# Editing a minibinder against an HTH marR-type domain-containing protein

The target is an HTH marR-type domain-containing protein from Actinomycetota.

Target sequence: MSEGEETLAEAFWAVARMLRGRNKEALAPWDVTPSQFRAVATLARHGRMRLSTLAEHLRIAPRSATEVVDDLQERGLAERTPDPADRRATLVALTAKGVTLAHEVRAARQAESESLFAGLDERDRADLARILRTLRAAGPDEAGRAVPSGRGDVQPRARTGTSTP

Starting binder sequence: PKRPLTKKEVRELISLLFRYLETKVKVMRLRDEKKALGKPDPALEKALQEAEYVNEDVEDDFFAFLDRVGA

The two are predicted to dock like this:
């Protein structure tokens, strides 16, 4: 029906599906779920932390974080230790195997991203960035950002940091 | 998608995809800058690492959204 004349929304959806498929292929050699990799990446970036803090970073329920850590521990990727400051709290950290996996998977995802955009020269990339900024400025305010702010490249504080006023 | 997206879901898709692409473009730009410089620069390395972390967070949110809506 709509295959003969693709709407803009359908084109975005097709790109989204293609990106998801490429990411799955890039992760396949390590046999990690997205949740497992998010946990590993968070621990690699921030180091040892309480299980409750990990759940907050991942934006999942504490029970779900426990299940992910259980899986990681079973695979030898993470370990638990008691928090010396609060005996009822648990600290989670990557093992050496977990650190190695985190680096390898991150490198594979980055290589996949570089390969994906390899056909875009510098001008195409600049045009894409300009078009994205234009569309974001016209987009819904429900994403919680002031339209013109953050023209200085990445805006990790204002756009992604809901707890950073 | 297996079912029509709601208006709210379409807006969320557009927002997430734009942020995903924007963060990837920034990472690629910083990597090109590092290659062009050809020598260690701690400020550039830190900026690249931070951009990579932001891109990874946005990727995870984007793919989680796609899973929720049945893509």
């Amino acid at each position: 029906m709509s295959e003969g004349e693709e709407t803009l929304a359908e084109a975005f959806w097709a790109v989204a599906r293609m990106l998801r498929g490429r990411n799955k292929e890039a992760l396949a050699p390590w046999d990690v779920t997205p949740s497992q990799f998010r946990a590993v990446a968070t621990l690699a970036r921030h180091g040892r932390m309480r299980l409750s803090t990990l759940a907050e970073h991942l934006r999942i329920a504490p029970r779900s974080a426990t299940e992910v850590v259980d899986d990681l521990q079973e695979r030898g990727l993470a370990e638990r230790t008691p928090d010396p400051a609060d005996r009822r709290a648990t600290l989670v950290a990557l093992t050496a195997k977990g650190v190695t996996l985190a680096h390898e998977v991150r490198a594979a995802r980055q290589a996949e991203s570089e390969s994906l955009f390899a056909g875009l020269d510098e001008r195409d990339r600049a045009d894409l960035a300009r078009i994205l900024r234009t569309l974001r400025a016209a987009g819904p305010d429900e994403a919680g950002r002031a339209v013109p702010s953050g023209r200085g490249d990445v805006q990790p504080r204002a756009r992604t940091g809901t707890s950073t006023p | 998608p297996k079912r029509p997206l709601t208006k709210k879901e379409v807006r969320e898709l557009i927002s997430l995809l734009f942020r995903y692409l924007e963060t990837k473009v920034k990472v690629m730009r910083l990597r090109d800058e590092k290659k062009a410089l050809g020598k260690p620069d701690p400020a550039l390395e830190k900026a690249l690492q931070e951009a990579e972390y932001v891109n990874e967070d946005v990727e995870d949110d984007f793919f989680a959204f796609l899973d929720r809506v049945g893509a």

All structures here are computed models, and the binding outcomes drawn from them are predictions, not measurements.

## L21F and L66R

The L21F/L66R candidate, modelled with the target, is seemingly a weaker binder than its parent, the starting design. Binder Leu21 lies against target Phe117 and Leu132, and binder Leu66 against target Trp13, Ala16 and Arg20. The candidate cannot be placed reliably, so crowding at 21 and charge repulsion at 66 are only possible explanations. Neither edit is kept.

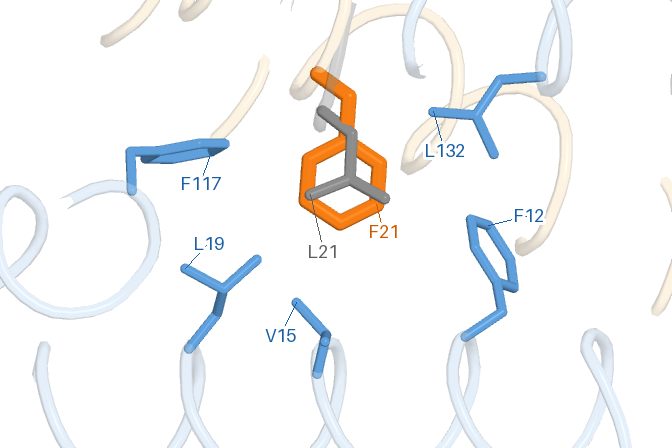
L21F near target Phe117 and Leu132, with the old side chain in gray, the new one in orange and target residues in blue. Dashes in these pictures mark polar contacts in a single prediction; the discussion ignores those that don't recur across predictions.

## F18I and E22K

Together, F18I and E22K are predicted to be about neutral for affinity. The binder shifts, with its Ile18 retaining target Leu132 and Leu135 but losing Phe12. Binder Lys22 meets target Leu132, but replaces a salt bridge to target Arg136 with a close pair of positive charges. These apparent costs make little difference, and the parent stays.

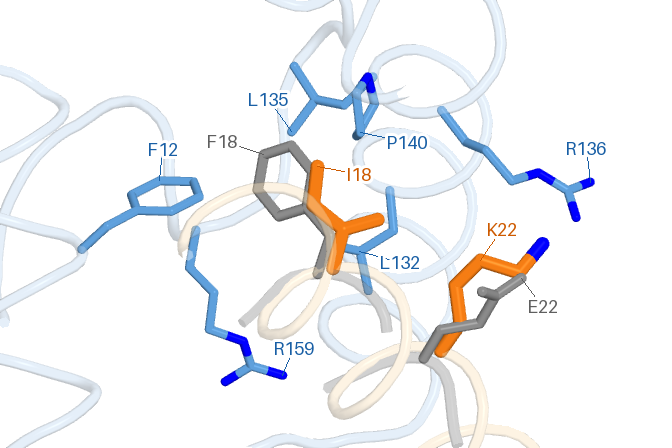
F18I and E22K with target Phe12, Leu132, Leu135 and Arg136.

## L17F and R19N

Computed for L17F with R19N: essentially unaltered binding. The binder's larger Phe17 reaches target Val15 as well as Phe12, while its Asn19 grazes the target where arginine had no stable partner. As the pose adjusts, binder Leu13 gains target Phe12 and binder Phe18 loses it, suggesting that packing is merely redistributed. Both edits are dropped.

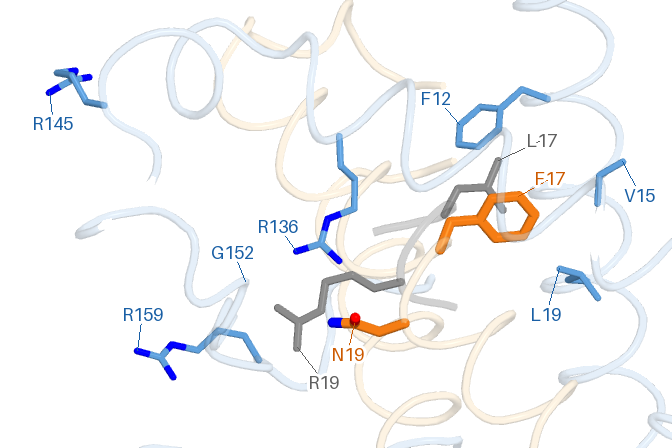
L17F and R19N with target Phe12, Val15, Arg136 and Gly152.

## R31K

Under R31K, interaction with the target is expected to be largely unaffected. Binder Arg31 rests on target Gln110 and hydrogen-bonds to it, whereas lysine forms a salt bridge with target Glu114. One polar interaction may compensate for the other, and the parent is retained.

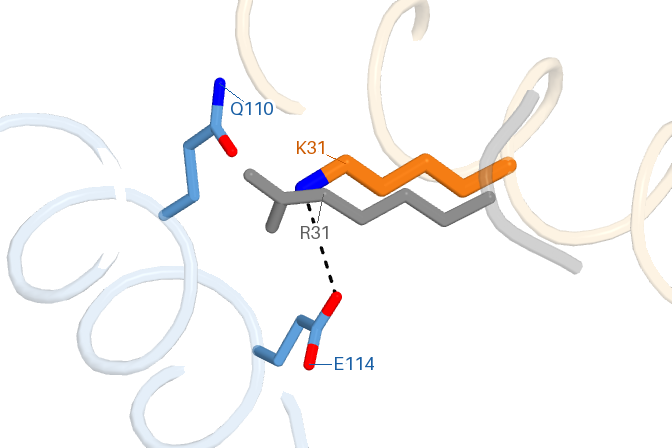
R31K beside target Gln110 and Glu114.

## D60F

In the modelled complex, the D60F candidate appears to be a far stronger binder. Binder Asp60 touches target Arg38 and pairs with target Arg109. Phenylalanine gives up that salt bridge but spreads across target Phe37, Arg38 and Ala41, probably burying nonpolar surface that suits a carboxylate poorly. The binder also repositions, and its Glu56 picks up salt bridges to target Arg45 and Arg109. This candidate becomes the parent.

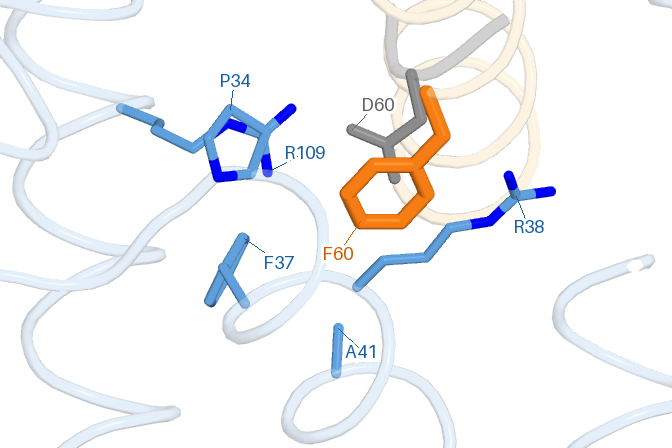
D60F among target Phe37, Arg38, Ala41 and Arg109.

## F60Y and F63H

The F60Y and F63H edits greatly reduce predicted affinity. Binder Tyr60 leaves target Phe37 and Ala41 to lie against Ser35 and Arg38, while binder His63 loses target Leu19. The binder's Glu56 also loses two salt bridges. Both new rings are more polar and may suit these patches less well, though their effects cannot be separated. Neither is carried forward.

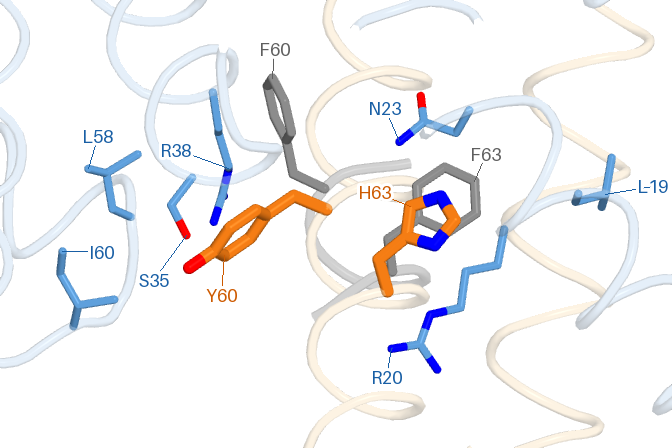
F60Y and F63H with target Leu19, Arg20, Asn23, Ser35 and Arg38.

## F18R

Computed for F18R: weaker binding to the target. Binder Phe18 occupies a hydrophobic patch formed by target Phe12, Leu132 and Leu135. Arginine keeps only Leu135 of these and lies against target Arg136 in an altered pose. Lost nonpolar packing and neighbouring positive charges plausibly explain the result, and the parent keeps phenylalanine.

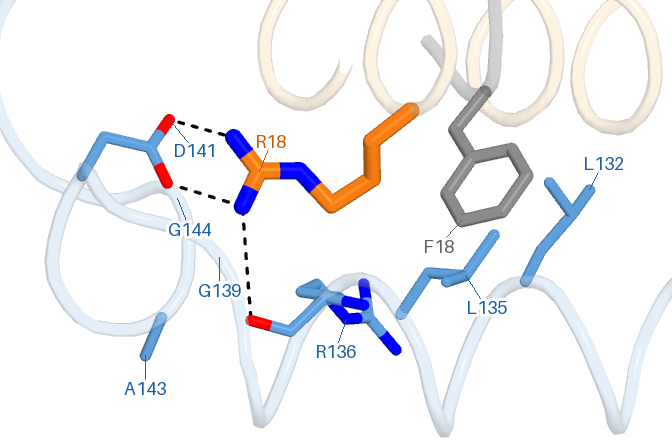
F18R near target Leu132, Leu135 and Arg136.

## F18M and M28D

With F18M and M28D, interaction is predicted to be disfavoured. Binder Met18 loses target Phe12 and Leu135, settling on Leu132, Arg133 and Arg136. Binder Asp28 exchanges methionine's packing against target Phe117 for a salt bridge to target Arg125. Both edits abandon an aromatic partner, so either could be responsible, and both are set aside.

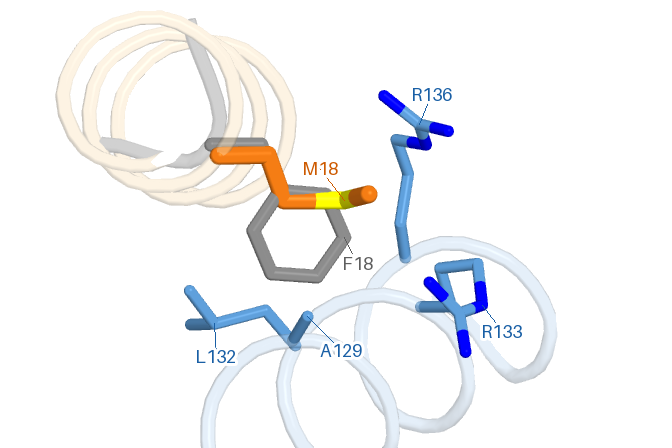
F18M near target Leu132, Arg133 and Arg136, with the old binder laid onto the new pose.

## D57S

The D57S candidate is seemingly a weaker binder when modelled with the target. Binder Asp57 forms a salt bridge with target Arg45, whereas serine only brushes target Arg59. The binder moves, and its Glu56 also loses Arg45, although its Glu50 gains that partner. A negative charge at 57 probably helps position the second helix, and the parent retains it.

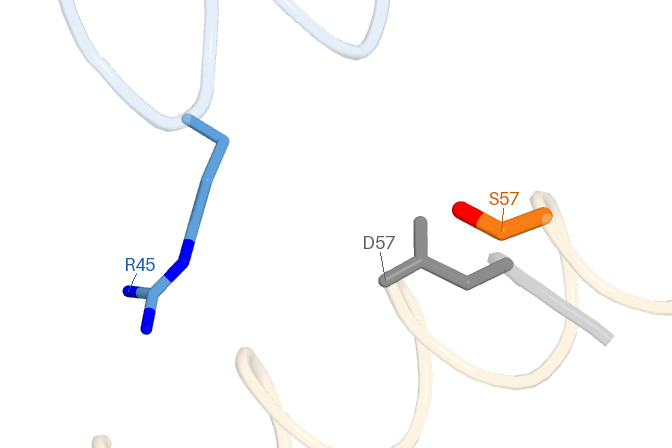
D57S beside target Arg45.

## I14Y

The I14Y edit enhances predicted affinity for the target. Binder Ile14 makes no consistent contact, but the longer tyrosine reaches target Ala9 and Phe12. Its ring apparently extends the nonpolar interface from a previously idle position. I14Y joins D60F in the parent.

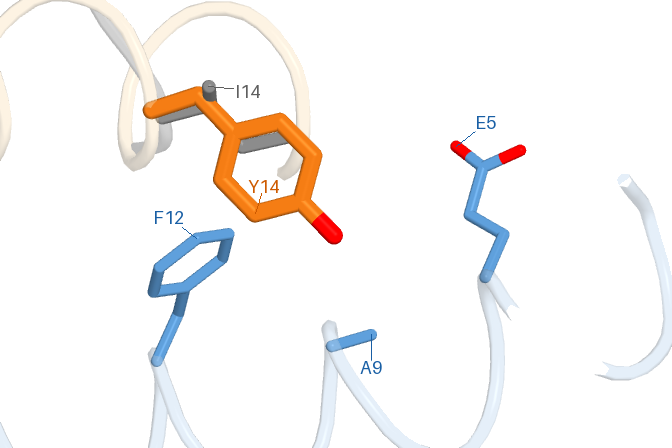
I14Y with target Glu5, Ala9 and Phe12.

## F60R and L66Y

Computed for F60R with L66Y: weaker binding. Binder Arg60 loses target Phe37 and Ala41 and is left against the similarly charged target Arg38. Binder Tyr66 keeps leucine's partners and adds target Arg17. The contacts point toward position 60 as the cause, but neither edit is tested alone. The parent is unchanged.

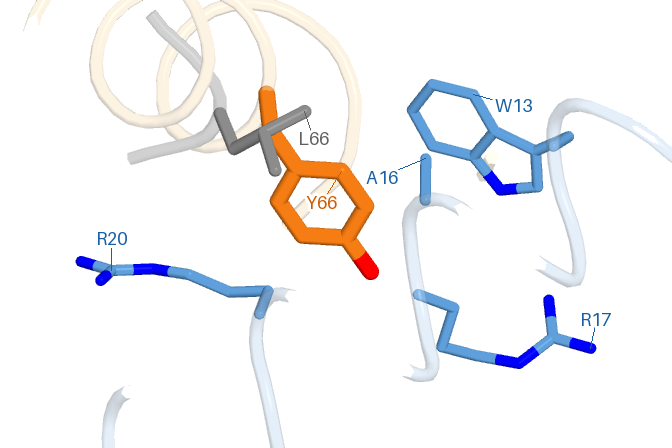
L66Y with target Trp13, Ala16, Arg17 and Arg20.

## L13F and V25L

Under L13F and V25L, interaction with the target is expected to be favoured. Binder Phe13 adds target Phe12 and Ala16 to the existing contact with Trp13. Binder Leu25 keeps target Arg125 and Ala129 while reaching Phe117 and Leu128. Both larger side chains seem to fill available space, and the pair enters the parent with neither credited individually.

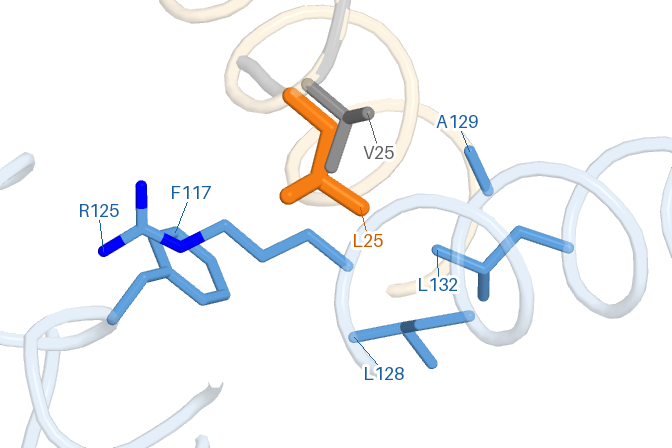
V25L among target Phe117, Arg125, Leu128 and Ala129.

## E52S

The modelled E52S candidate is seemingly no different as a binder. In this parent, binder Glu52 only skims target Gln110, and serine has no lasting partner. There is apparently little to lose here, and the edit is not adopted.

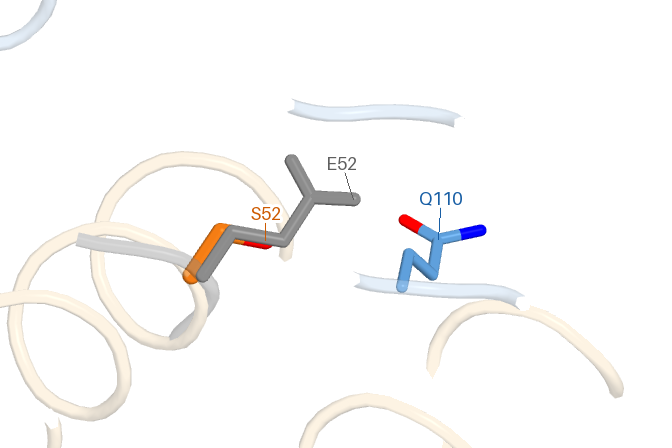
E52S near target Gln110.

## F60V

The F60V edit is roughly neutral for predicted affinity. Binder Val60 loses target Phe37 and Ala41, but in a shifted pose it keeps target Arg38 and finds Leu58. This suggests that nonpolar character matters more here than an aromatic ring. The parent keeps phenylalanine.

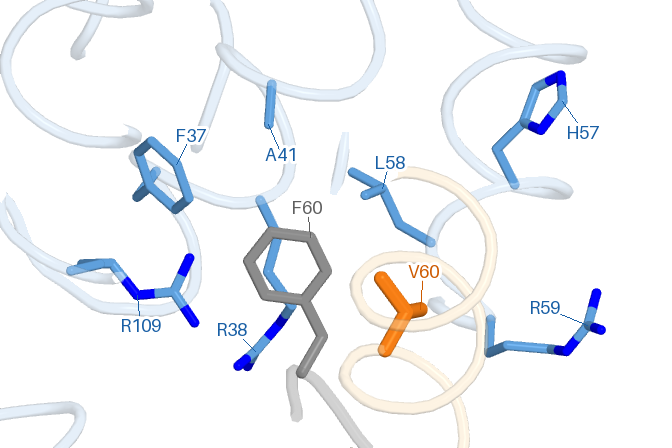
F60V with target Phe37, Arg38, Ala41 and Leu58.

## F63L

Computed for F63L: much the same binding. Binder Leu63 preserves phenylalanine's contacts with target Arg20 and Asn23 but no longer reaches target Leu19. That contact therefore seems dispensable, at least with a hydrophobic replacement. The parent stands.

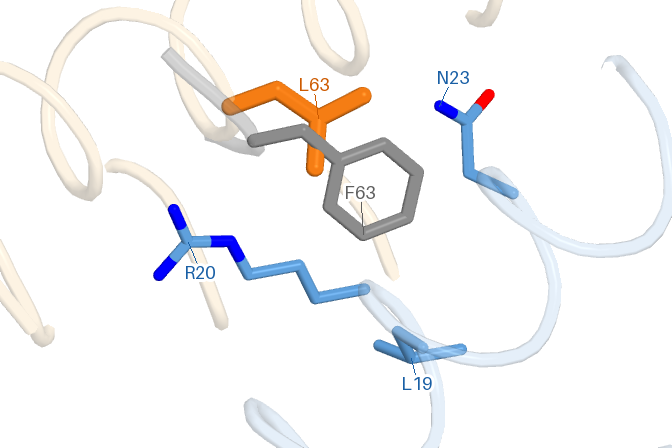
F63L beside target Leu19, Arg20 and Asn23.

## R19D and F63V

With R19D and F63V, interaction is predicted to be little affected. Binder Asp19 turns a like-charge encounter with target Arg136 into a salt bridge. Binder Val63 loses target Leu19 and Arg20, keeps Asn23 and gains Pro34. A gain may offset a loss, or both effects may be small. Neither edit is retained.

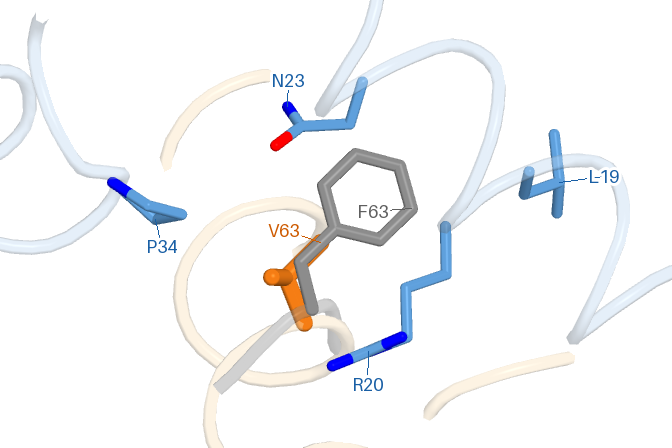
F63V with target Leu19, Arg20, Asn23 and Pro34.

## F60N and F65K

Modelled in the complex, the F60N/F65K candidate looks like a weaker binder. Binder Asn60 keeps target Arg38 and hydrogen-bonds to target Arg109, but gives up Phe37 and Ala41. Binder position 65 has no persistent target contact before or after. Lost packing at 60 is the likelier cause, although Lys65 could affect the binder's own fold. Both edits are discarded.

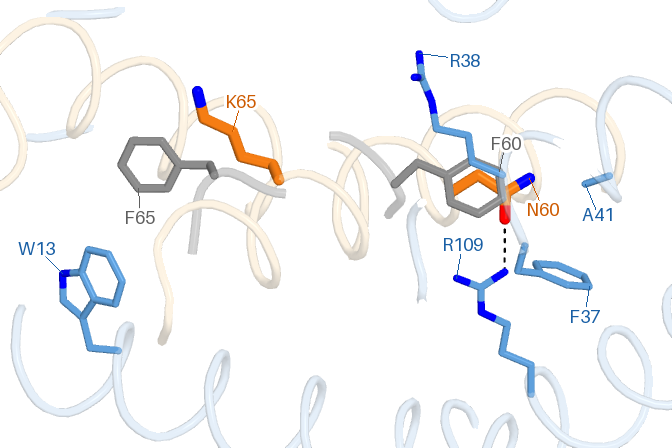
F60N and F65K with target Trp13, Phe37, Arg38, Ala41 and Arg109.

## E22S and E59S

The E22S and E59S edits together enhance predicted affinity. Binder Glu22 and Glu59 form salt bridges with target Arg136 and Arg109, respectively. In their place, Ser22 lightly touches target Leu132 and Arg136, and Ser59 hydrogen-bonds to target Arg109. The contacts do not explain why giving up two salt bridges helps. Both edits are kept.

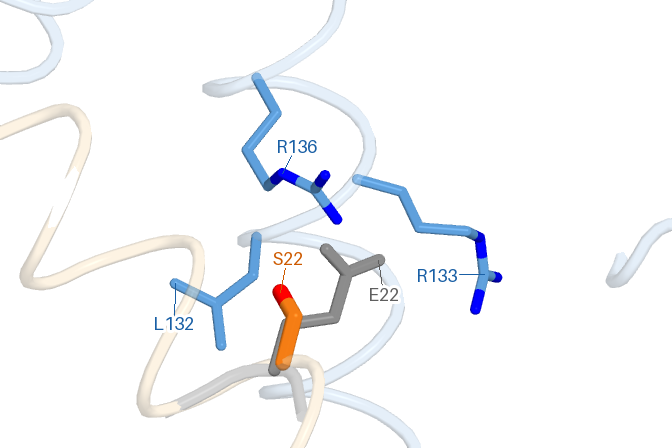
E22S near target Leu132, Arg133 and Arg136.

## The design with L13F, I14Y, E22S, V25L, E59S and D60F

The best design overall combines these six edits. Its interface is modelled with confidence, and it is predicted to bind far better than the start.

Final binder sequence: PKRPLTKKEVREFYSLLFRYLSTKLKVMRLRDEKKALGKPDPALEKALQEAEYVNEDVSFDFFAFLDRVGA

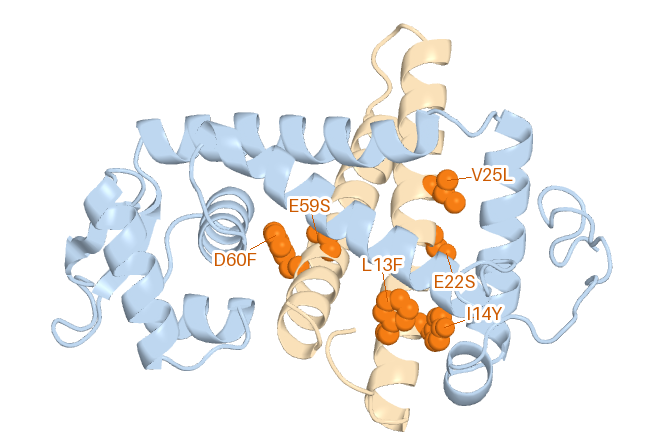
The final complex, with the target in pale blue, the binder in pale orange and side chains that differ from the start as orange spheres.

## What this target wants from a binder

Along the binder's first helix, the predictions favour broad hydrophobic coverage. Binder Phe13, Tyr14, Leu17 and Phe18 gather around target Phe12, with Phe18 also reaching target Leu132 and Leu135. Binder Leu21, Leu25 and Met28 cover target Phe117.

On the second helix, they favour a nonpolar side chain at binder position 60, where phenylalanine brings the largest gain and valine does about as well. Binder Phe62, Phe63 and Leu66 cover the target's stretch from Trp13 to Asn23, with leucine tolerated at 63. Binder Glu56, Asp57, Asp61 and Asp67 pair with target arginines, and the acid at 57 appears worth keeping. Not every salt bridge is needed, however: serines at binder positions 22 and 59 are jointly preferred to glutamates.

The predictions argue against arginine at binder position 18 and against polar or charged residues at 60, although tyrosine, arginine and asparagine there appear only alongside other edits. They also disfavour the L21F/L66R and F18M/M28D pairs, each of which puts a charge where the parent has hydrophobic packing.